# A nanobody against a type 1 fimbrial protein

The target was a type 1 fimbrial protein from Pseudomonadota.

Target sequence: MNGNAANPTVLLPAVSSTVLTSAGATAGTTSFTVGVSGCVAPTTTTQAIKTVFVGNQVTAAGNLGNTGTATNVALQLLDPATPTVPFNLGNAGGYAASGLTLPVGATSASHDFAVQYISEPGGATAGSVLGSVQYAVSYL

Starting nanobody, numbered sequentially: EVQLQASGGGLVQAGGSLRLSCAASRSLSEFYPMGWYRQAPGKQRELVASIFNDDYEYYPDSVKGRFAISRDNAENTVYLQMNSLKPEDTAVYYCNTRDRGYPDFWGQGTQVTVSS

In silico complex, binder last:
């Protein structure tokens, strides 16, 4: 199995547009879990598992574009364990995230990632924010 | 030119507590996420706590439940409350923030030494 259930939804909290007035401002950080199961258990060393994210609409800065009604807002993916290195989804093939590991003897594992609002130019307006991303796990 | 000043380190016995401070030269609202990192001799720097603009907090398992990050926006300061300290917590502690266009802004570290 290459991940969680088909089509999970991550619901972010509502935030005031006033927290997203400056360029680069972020808010609404929300964790979500990626898991694997039914794996062949490693026998000698922990197996690193890459999680490859491919955004369905991606901004020039590499964030998920908003298909909702708010302007000047996008969705940013990241690993909270490396908070200063958000995912850049702008490359062909998306972004391959680290963090998910399968310990020796384990047949399942999970890792928590996060998503948050970002106003790339500043001056976010009120409205809905919707983004979508596909992901897959890979042993390399 | 962002300056980050970490302070509050010292020598403490195992089981003790310390509170570290990270003072920023400008409003914290410009620099989320903010984080505390540590580096022991011969080891890589590792994240021990972070706080996001919306007060979302992250801790690795090694310190979860013992360390607490907080902030005072009026003082432009982020704190790390370290409780139930263990000798393996001995390290130089740094604070850092994301600033656009920079590779790293590592402030001066503060030494924490936990004796058994």
């Amino acid at each position: 199995m290459n991940g969680n259930a088909a089509n999970p939804t991550v619901l972010l909290p509502a935030v005031s547009s006033t927290v997203l007035t400056s360029a680069g401002a972020t808010a609404g950080t929300t964790s979500f879990t990626v898991g694997v199961s039914g794996c062949v258990a490693p026998t000698t060393t922990t197996q690193a598992i890459k999680t490859v994210f491919v955004g369905n609409q991606v901004t020039a800065a590499g964030n998920l574009g908003n298909t909702g009604t708010a302007t000047n807002v996008a969705l940013q993916l990241l690993d909270p364990a490396t908070p200063t290195v958000p995912f850049n989804l702008g490359n062909a093939g998306g972004y391959a995230a680290s963090g998910l590991t399968l310990p020796v003897g384990a047949t399942s594992a999970s890792h928590d990632f996060a998503v948050q609002y970002i106003s790339e130019p500043g001056g976010a307006t009120a409205g809905s924010v919707l983004g979508s991303v596909q992901y897959a796990v890979s042993y390399l | 030119e962002v300056q980050l000043q970490a302070s509050g380190g010292g020598l403490v016995q195992a089981g003790g507590s310390l509170r570290l401070s990270c003072a920023a030269s400008r409003s914290l609202s410009e620099f989320y996420p903010m984080g505390w990192y540590r580096q022991a001799p011969g080891k890589q720097r590792e994240l021990v706590a972070s706080i996001f603009n919306d007060d979302y907090e992250y801790y690795p398992d090694s310190v979860k439940g013992r360390f607490a990050i907080s902030r005072d926006n009026a003082e432009n300061t982020v704190y790390l409350q370290m409780n139930s300290l263990k000798p393996e917590d001995t390290a130089v502690y740094y604070c850092n923030t994301r600033d656009r266009g920079y590779p790293d802004f590592w402030g001066q570290g503060t030494q924490v030494t936990v004796s058994s």

Every structure and change in binding described here was predicted by computer rather than measured at the bench.

## 1. p.Ser50Thr and p.Phe52Gln

The predicted effect of these CDR2 substitutions was strongly negative. The nanobody's Phe52 had rested against target Thr29, Leu78 and Pro83, while Ser50 only grazed Pro80 and Pro83. The variant could not be placed reliably, perhaps because polar glutamine suited that largely nonpolar patch poorly.

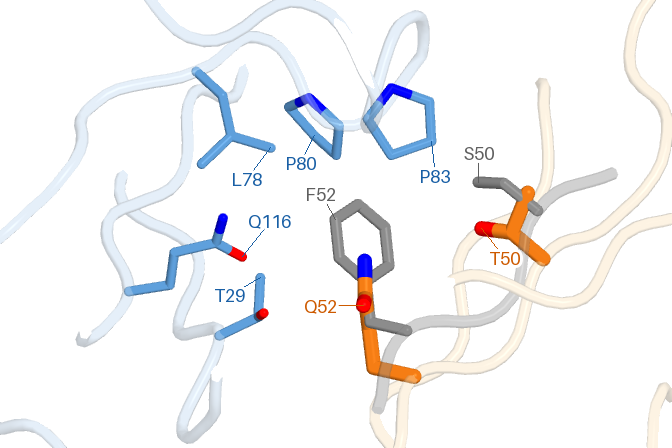
Substitutions p.Ser50Thr and p.Phe52Gln near Thr29, Leu78, Pro80 and Pro83, with old side chains gray, new ones orange and target residues blue. Here and below, any dashes link polar atoms that lie close in one sampled model; the discussion ignores those that don't recur across predictions.

## 2. p.Ser50Ala and p.Tyr56Phe

This CDR2 pair was predicted to be helpful, and the variant became the current lead. Ala50 settled against target Pro83, which serine had only brushed. Phe56 kept tyrosine's contacts with target Thr29, Ser31 and Pro80. Both substitutions removed a hydroxyl, which may have favored burial beside the prolines.

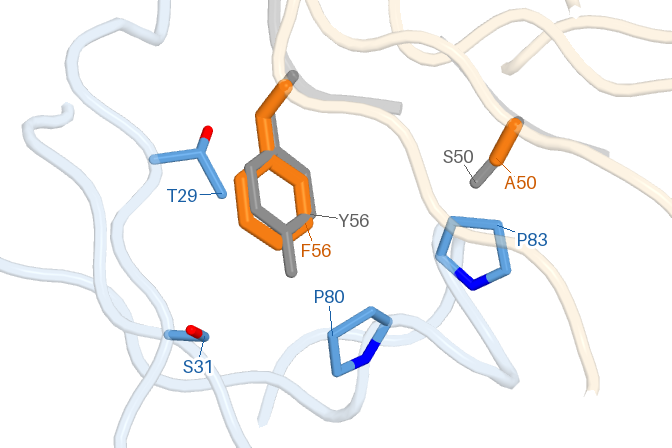
Substitutions p.Ser50Ala and p.Tyr56Phe with target Thr29, Ser31, Pro80 and Pro83.

## 3. p.Tyr32Asn and p.Arg100Leu

Together, these had a negative predicted effect. In CDR1, Asn32 hydrogen-bonded to target Thr26, where tyrosine had made no lasting contact. In CDR3, Arg98 gained contact with target Pro86, but leucine gave up Arg100's hydrogen bond to the target's Ala23 backbone. That loss may have outweighed the gains.

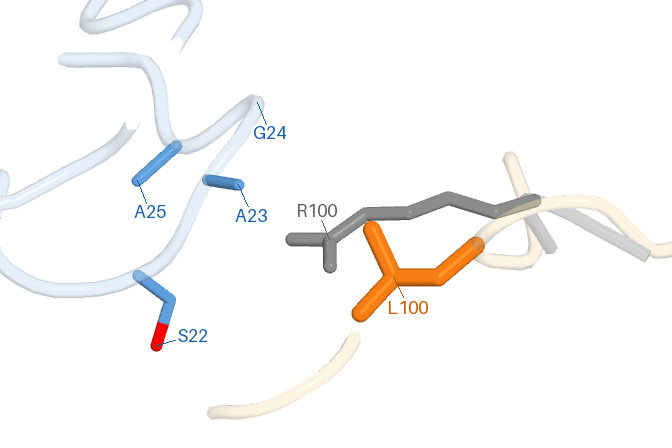
Substitution p.Arg100Leu beside target Ser22, Ala23, Gly24 and Ala25.

## 4. p.Asp54Ile and p.Tyr58Val

The model rated these CDR2 substitutions as very harmful. Asp54 had hydrogen-bonded to the target backbone at Gly28 and Thr29, and to the Thr29 side chain, while Tyr58 covered Pro80 and Ala81. No dependable complex emerged. Isoleucine's side chain cannot make those bonds, and valine has less reach than tyrosine, so either could have been responsible.

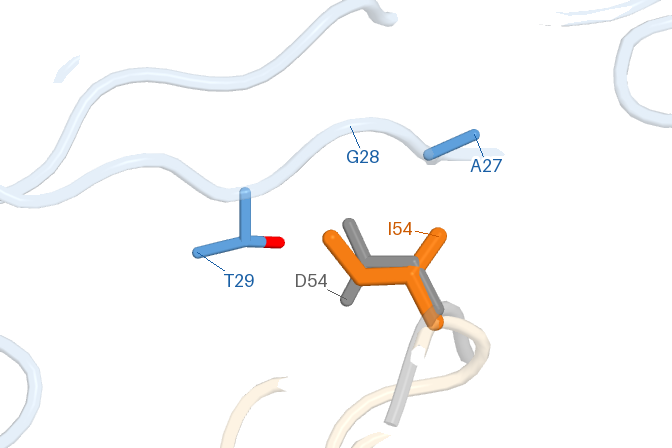
Substitution p.Asp54Ile, overlaid on the earlier pose, near target Ala27, Gly28 and Thr29.

## 5. p.Pro33Thr and p.Asp54Trp

The predicted effect was sharply negative, and the binding position became uncertain. Pro33 of CDR1 had touched target Pro83. Bulky tryptophan lacks the carboxylate with which Asp54 had held the target's Gly28–Thr29 loop, a plausible cause, although threonine may have contributed.

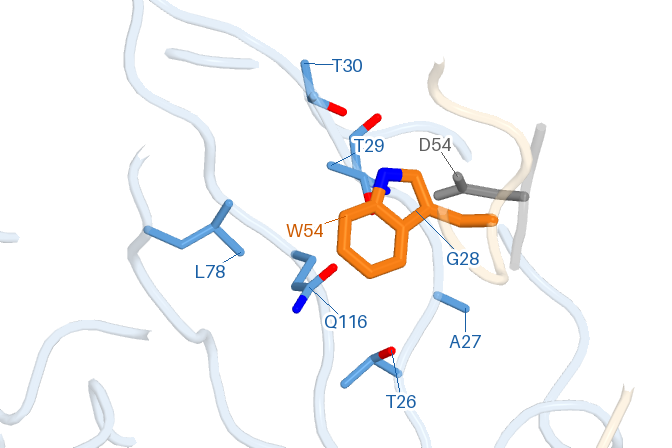
Substitution p.Asp54Trp, overlaid on the earlier pose, near target Thr26 through Thr30, Leu78 and Gln116.

## 6. p.Phe52His and p.Tyr58Ile

This variant was predicted to do considerable harm, and it found no convincing orientation. The original rings had together covered target Thr29, Leu78, Pro80, Ala81 and Pro83. Histidine is smaller and more polar than phenylalanine, and isoleucine has no flat face, so that coverage probably suffered.

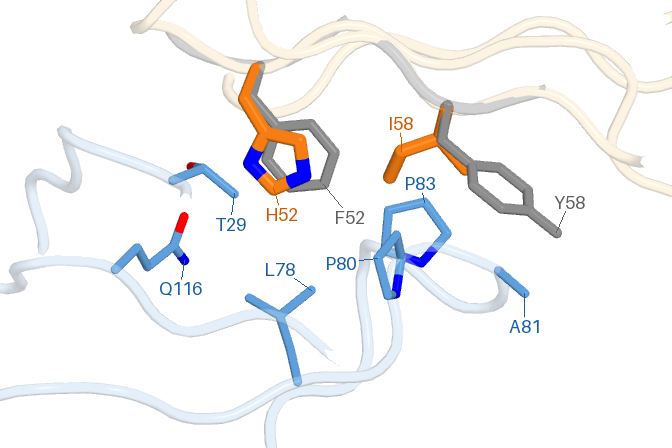
Substitutions p.Phe52His and p.Tyr58Ile, overlaid on the earlier pose, near target Thr29, Leu78, Pro80, Ala81 and Pro83.

## 7. p.Tyr32Asn and p.Pro33Val

For this CDR1 pair the predicted effect was positive, making it the current lead. Unlike tyrosine, Asn32 engaged the target, hydrogen-bonding to the Gly24 and Thr26 backbone and the Thr26 side chain while lying against Ala25. Val33 preserved the contact with target Pro83. A short amide suits exposed backbone, but asparagine had also appeared in the unfavorable variant 3, so its value seemed to depend on context.

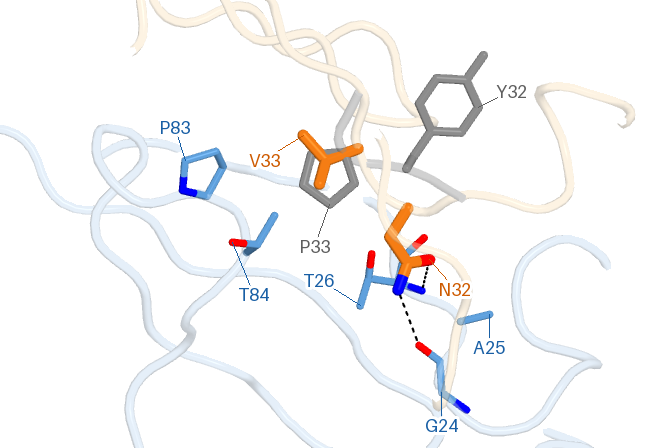
Substitutions p.Tyr32Asn and p.Pro33Val with target Gly24, Ala25, Thr26, Pro83 and Thr84.

## 8. p.Ala50Ser and p.Arg100Leu

A large negative effect was predicted here. Restoring Ser50 reduced the firm contact with target Pro83 to a glancing one. Leu100 met target Gly24, whereas arginine in the current lead had met Ala25. The result fitted a preference for alanine at position 50, without isolating it.

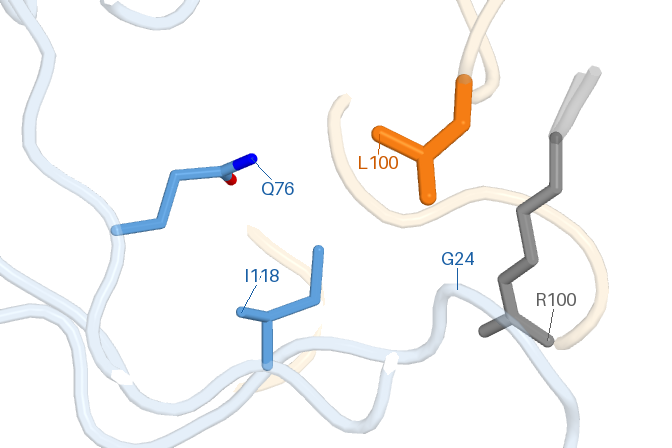
Substitution p.Arg100Leu, with the old binder overlaid on the new pose, near target Gly24, Gln76 and Ile118.

## 9. p.Asn32Phe and p.Asp104Asn

These substitutions were predicted to be markedly harmful. Phe32 touched target Gly24 and Ala25 but lost all of asparagine's hydrogen bonds. Elsewhere, Val33 reached target Thr84 and Phe56 left target Pro80. CDR3 position 104 made no stable contact in either form, so the missing bonds were the likelier explanation.

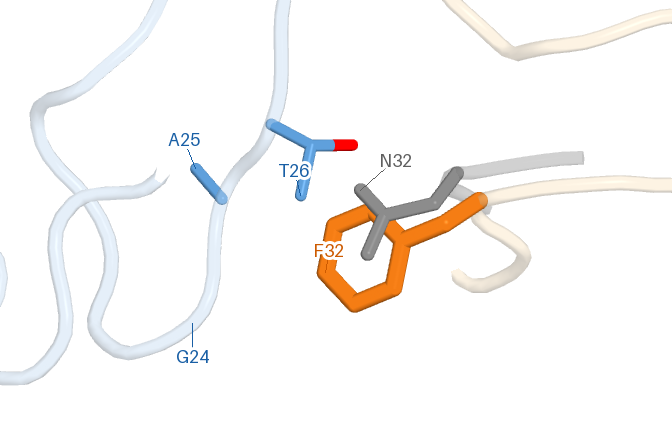
Substitution p.Asn32Phe beside target Gly24, Ala25 and Thr26.

## 10. p.Phe52Ile and p.Phe56Met

The predicted effect was heavily negative. Ile52 traded target Leu78 for Pro80, while Met56 kept the earlier contacts and added target Thr30. Among other shifts, Ala50 lost target Pro83, and Asn53 and Asp54 lost hydrogen bonds to the target backbone at Thr26 and Gly28, respectively. Nonpolar character alone seemed insufficient; the rings' shape may have kept CDR2 seated.

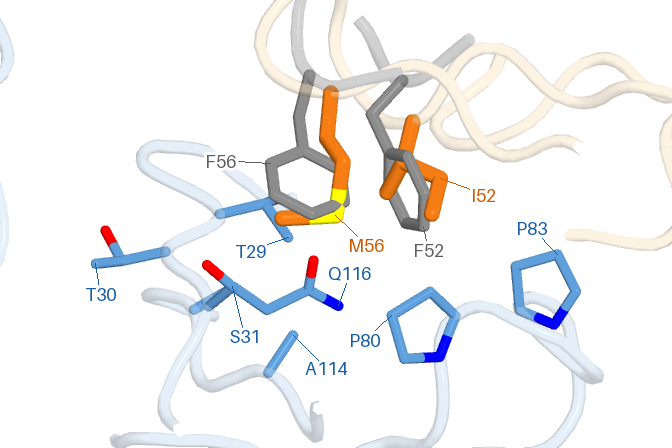
Substitutions p.Phe52Ile and p.Phe56Met near target Thr29, Thr30, Ser31, Pro80 and Pro83.

## 11. p.Phe56Leu and p.Asp104Ser

Substantial harm was predicted for this pair. Leu56 retained target Thr29 but lost Ser31 and Pro80, and the nanobody's Asp54 lost its bond to the Thr29 side chain. Although Arg100 picked up target Gly24, position 104 remained unengaged. Leucine was probably too small to span the ring's surface.

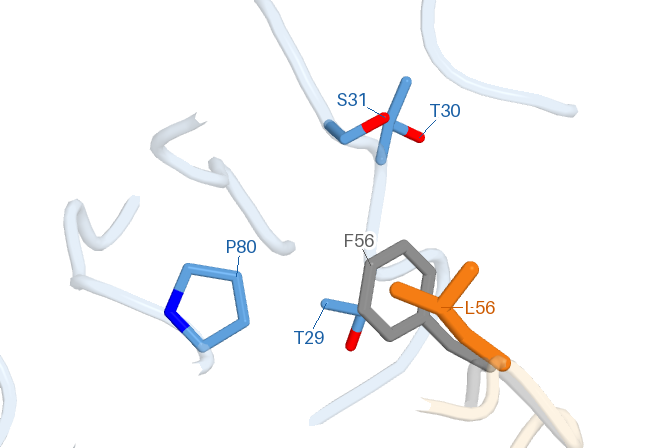
Substitution p.Phe56Leu with target Thr29, Thr30, Ser31 and Pro80.

## 12. p.Arg100Leu and p.Pro103Arg

These CDR3 substitutions were predicted to be helpful and were carried forward as the current lead. Leu100 lay across target Ser22, Gly24 and Ala25, where arginine had contacted only Ala25, and the nanobody's Tyr102 gained a hydrogen bond to target Gln76. Position 103 had no steady partner before or after. Since Leu100 had appeared in two unfavorable variants, replacing the rigid proline may have let the loop position it better.

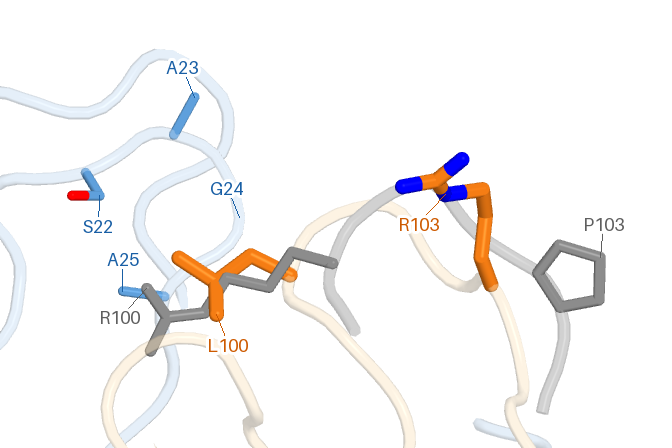
Substitutions p.Arg100Leu and p.Pro103Arg, with target Ser22, Ala23, Gly24 and Ala25.

## 13. p.Phe52Ser and p.Tyr102Ile

The prediction was strongly negative. Ser52 lost target Leu78 and Pro83 and scarcely reached Thr29, while Ile102 could not reproduce tyrosine's bond to target Gln76. The nanobody's Asp54 also let go of Thr29, suggesting that Phe52 had supported its neighbor.

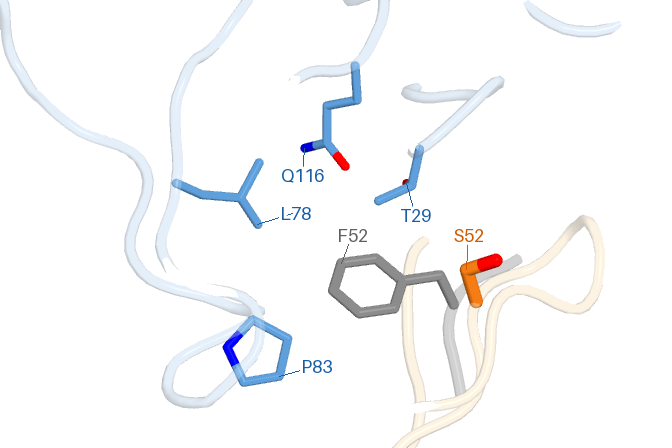
Substitution p.Phe52Ser with target Thr29, Leu78, Pro83 and Gln116.

## 14. p.Ala50Ile and p.Asp54Arg

This combination was predicted to be very harmful and yielded no trustworthy complex. Isoleucine may have crowded the place where Ala50 met target Pro83. Arginine, long and positively charged, was unlikely to replace aspartate's hydrogen bonds to target Gly28 and Thr29.

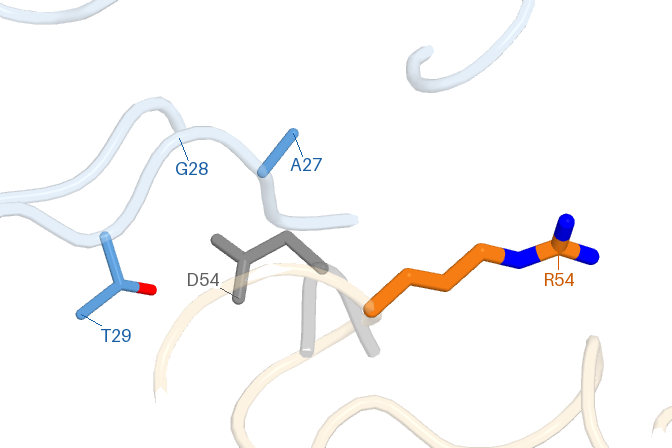
Substitution p.Asp54Arg near target Ala27, Gly28 and Thr29.

## 15. p.Phe56Ala and p.Tyr102Gly

Removing these rings had a large negative predicted effect. Ala56 lost target Ser31 and Pro80 and only skimmed Thr29, and Gly102 offered nothing to target Gln76. The nanobody's Asp54 again lost its bond to the Thr29 side chain, hinting that it relied on Phe56 too.

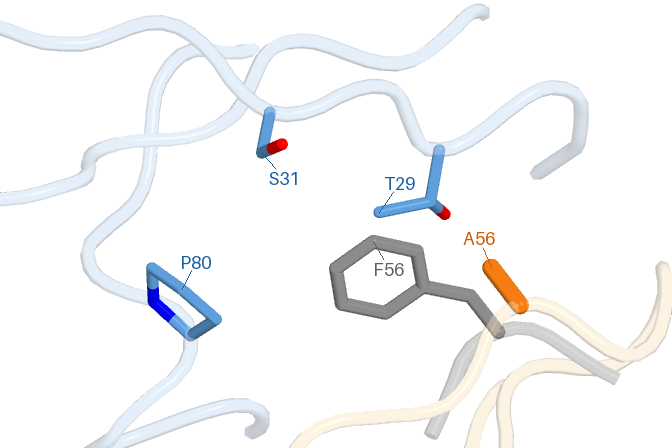
Substitution p.Phe56Ala with target Thr29, Ser31 and Pro80.

## The final design

Variant 12 was the best overall, with a confidently modelled interface and a large predicted improvement over the start. It carried p.Tyr32Asn, p.Pro33Val, p.Ser50Ala, p.Tyr56Phe, p.Arg100Leu and p.Pro103Arg.

Final sequence: EVQLQASGGGLVQAGGSLRLSCAASRSLSEFNVMGWYRQAPGKQRELVAAIFNDDFEYYPDSVKGRFAISRDNAENTVYLQMNSLKPEDTAVYYCNTRDLGYRDFWGQGTQVTVSS

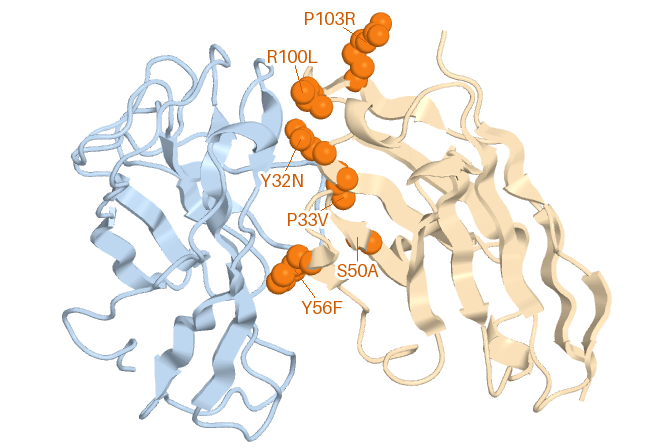
The final complex, with the target pale blue, the nanobody pale orange and side chains that differ from the start as orange spheres.

## What this target wanted

Because substitutions came in pairs, each preference remained an inference. The predictions favored aromatic rings at nanobody positions 52, 56 and 58, over the target surface running from Thr29 to Leu78, Pro80, Ala81 and Pro83. Small Ala50, together with Val33 and framework Leu47, completed the nonpolar surroundings of Pro83.

Along target Gly24–Thr29, they favored short hydrogen-bonding side chains: Asn32, Asn53 and Asp54. In CDR3, Arg98 held target Thr84, Tyr102 bonded to target Gln76, and Leu100 was favorable only in the variant containing Arg103.

The predictions argued against replacing Asp54 with bulky or nonpolar residues, putting a ring back at position 32, placing anything larger or more polar than alanine at 50, or exchanging the rings at 52, 56, 58 and 102 for smaller or nonaromatic side chains.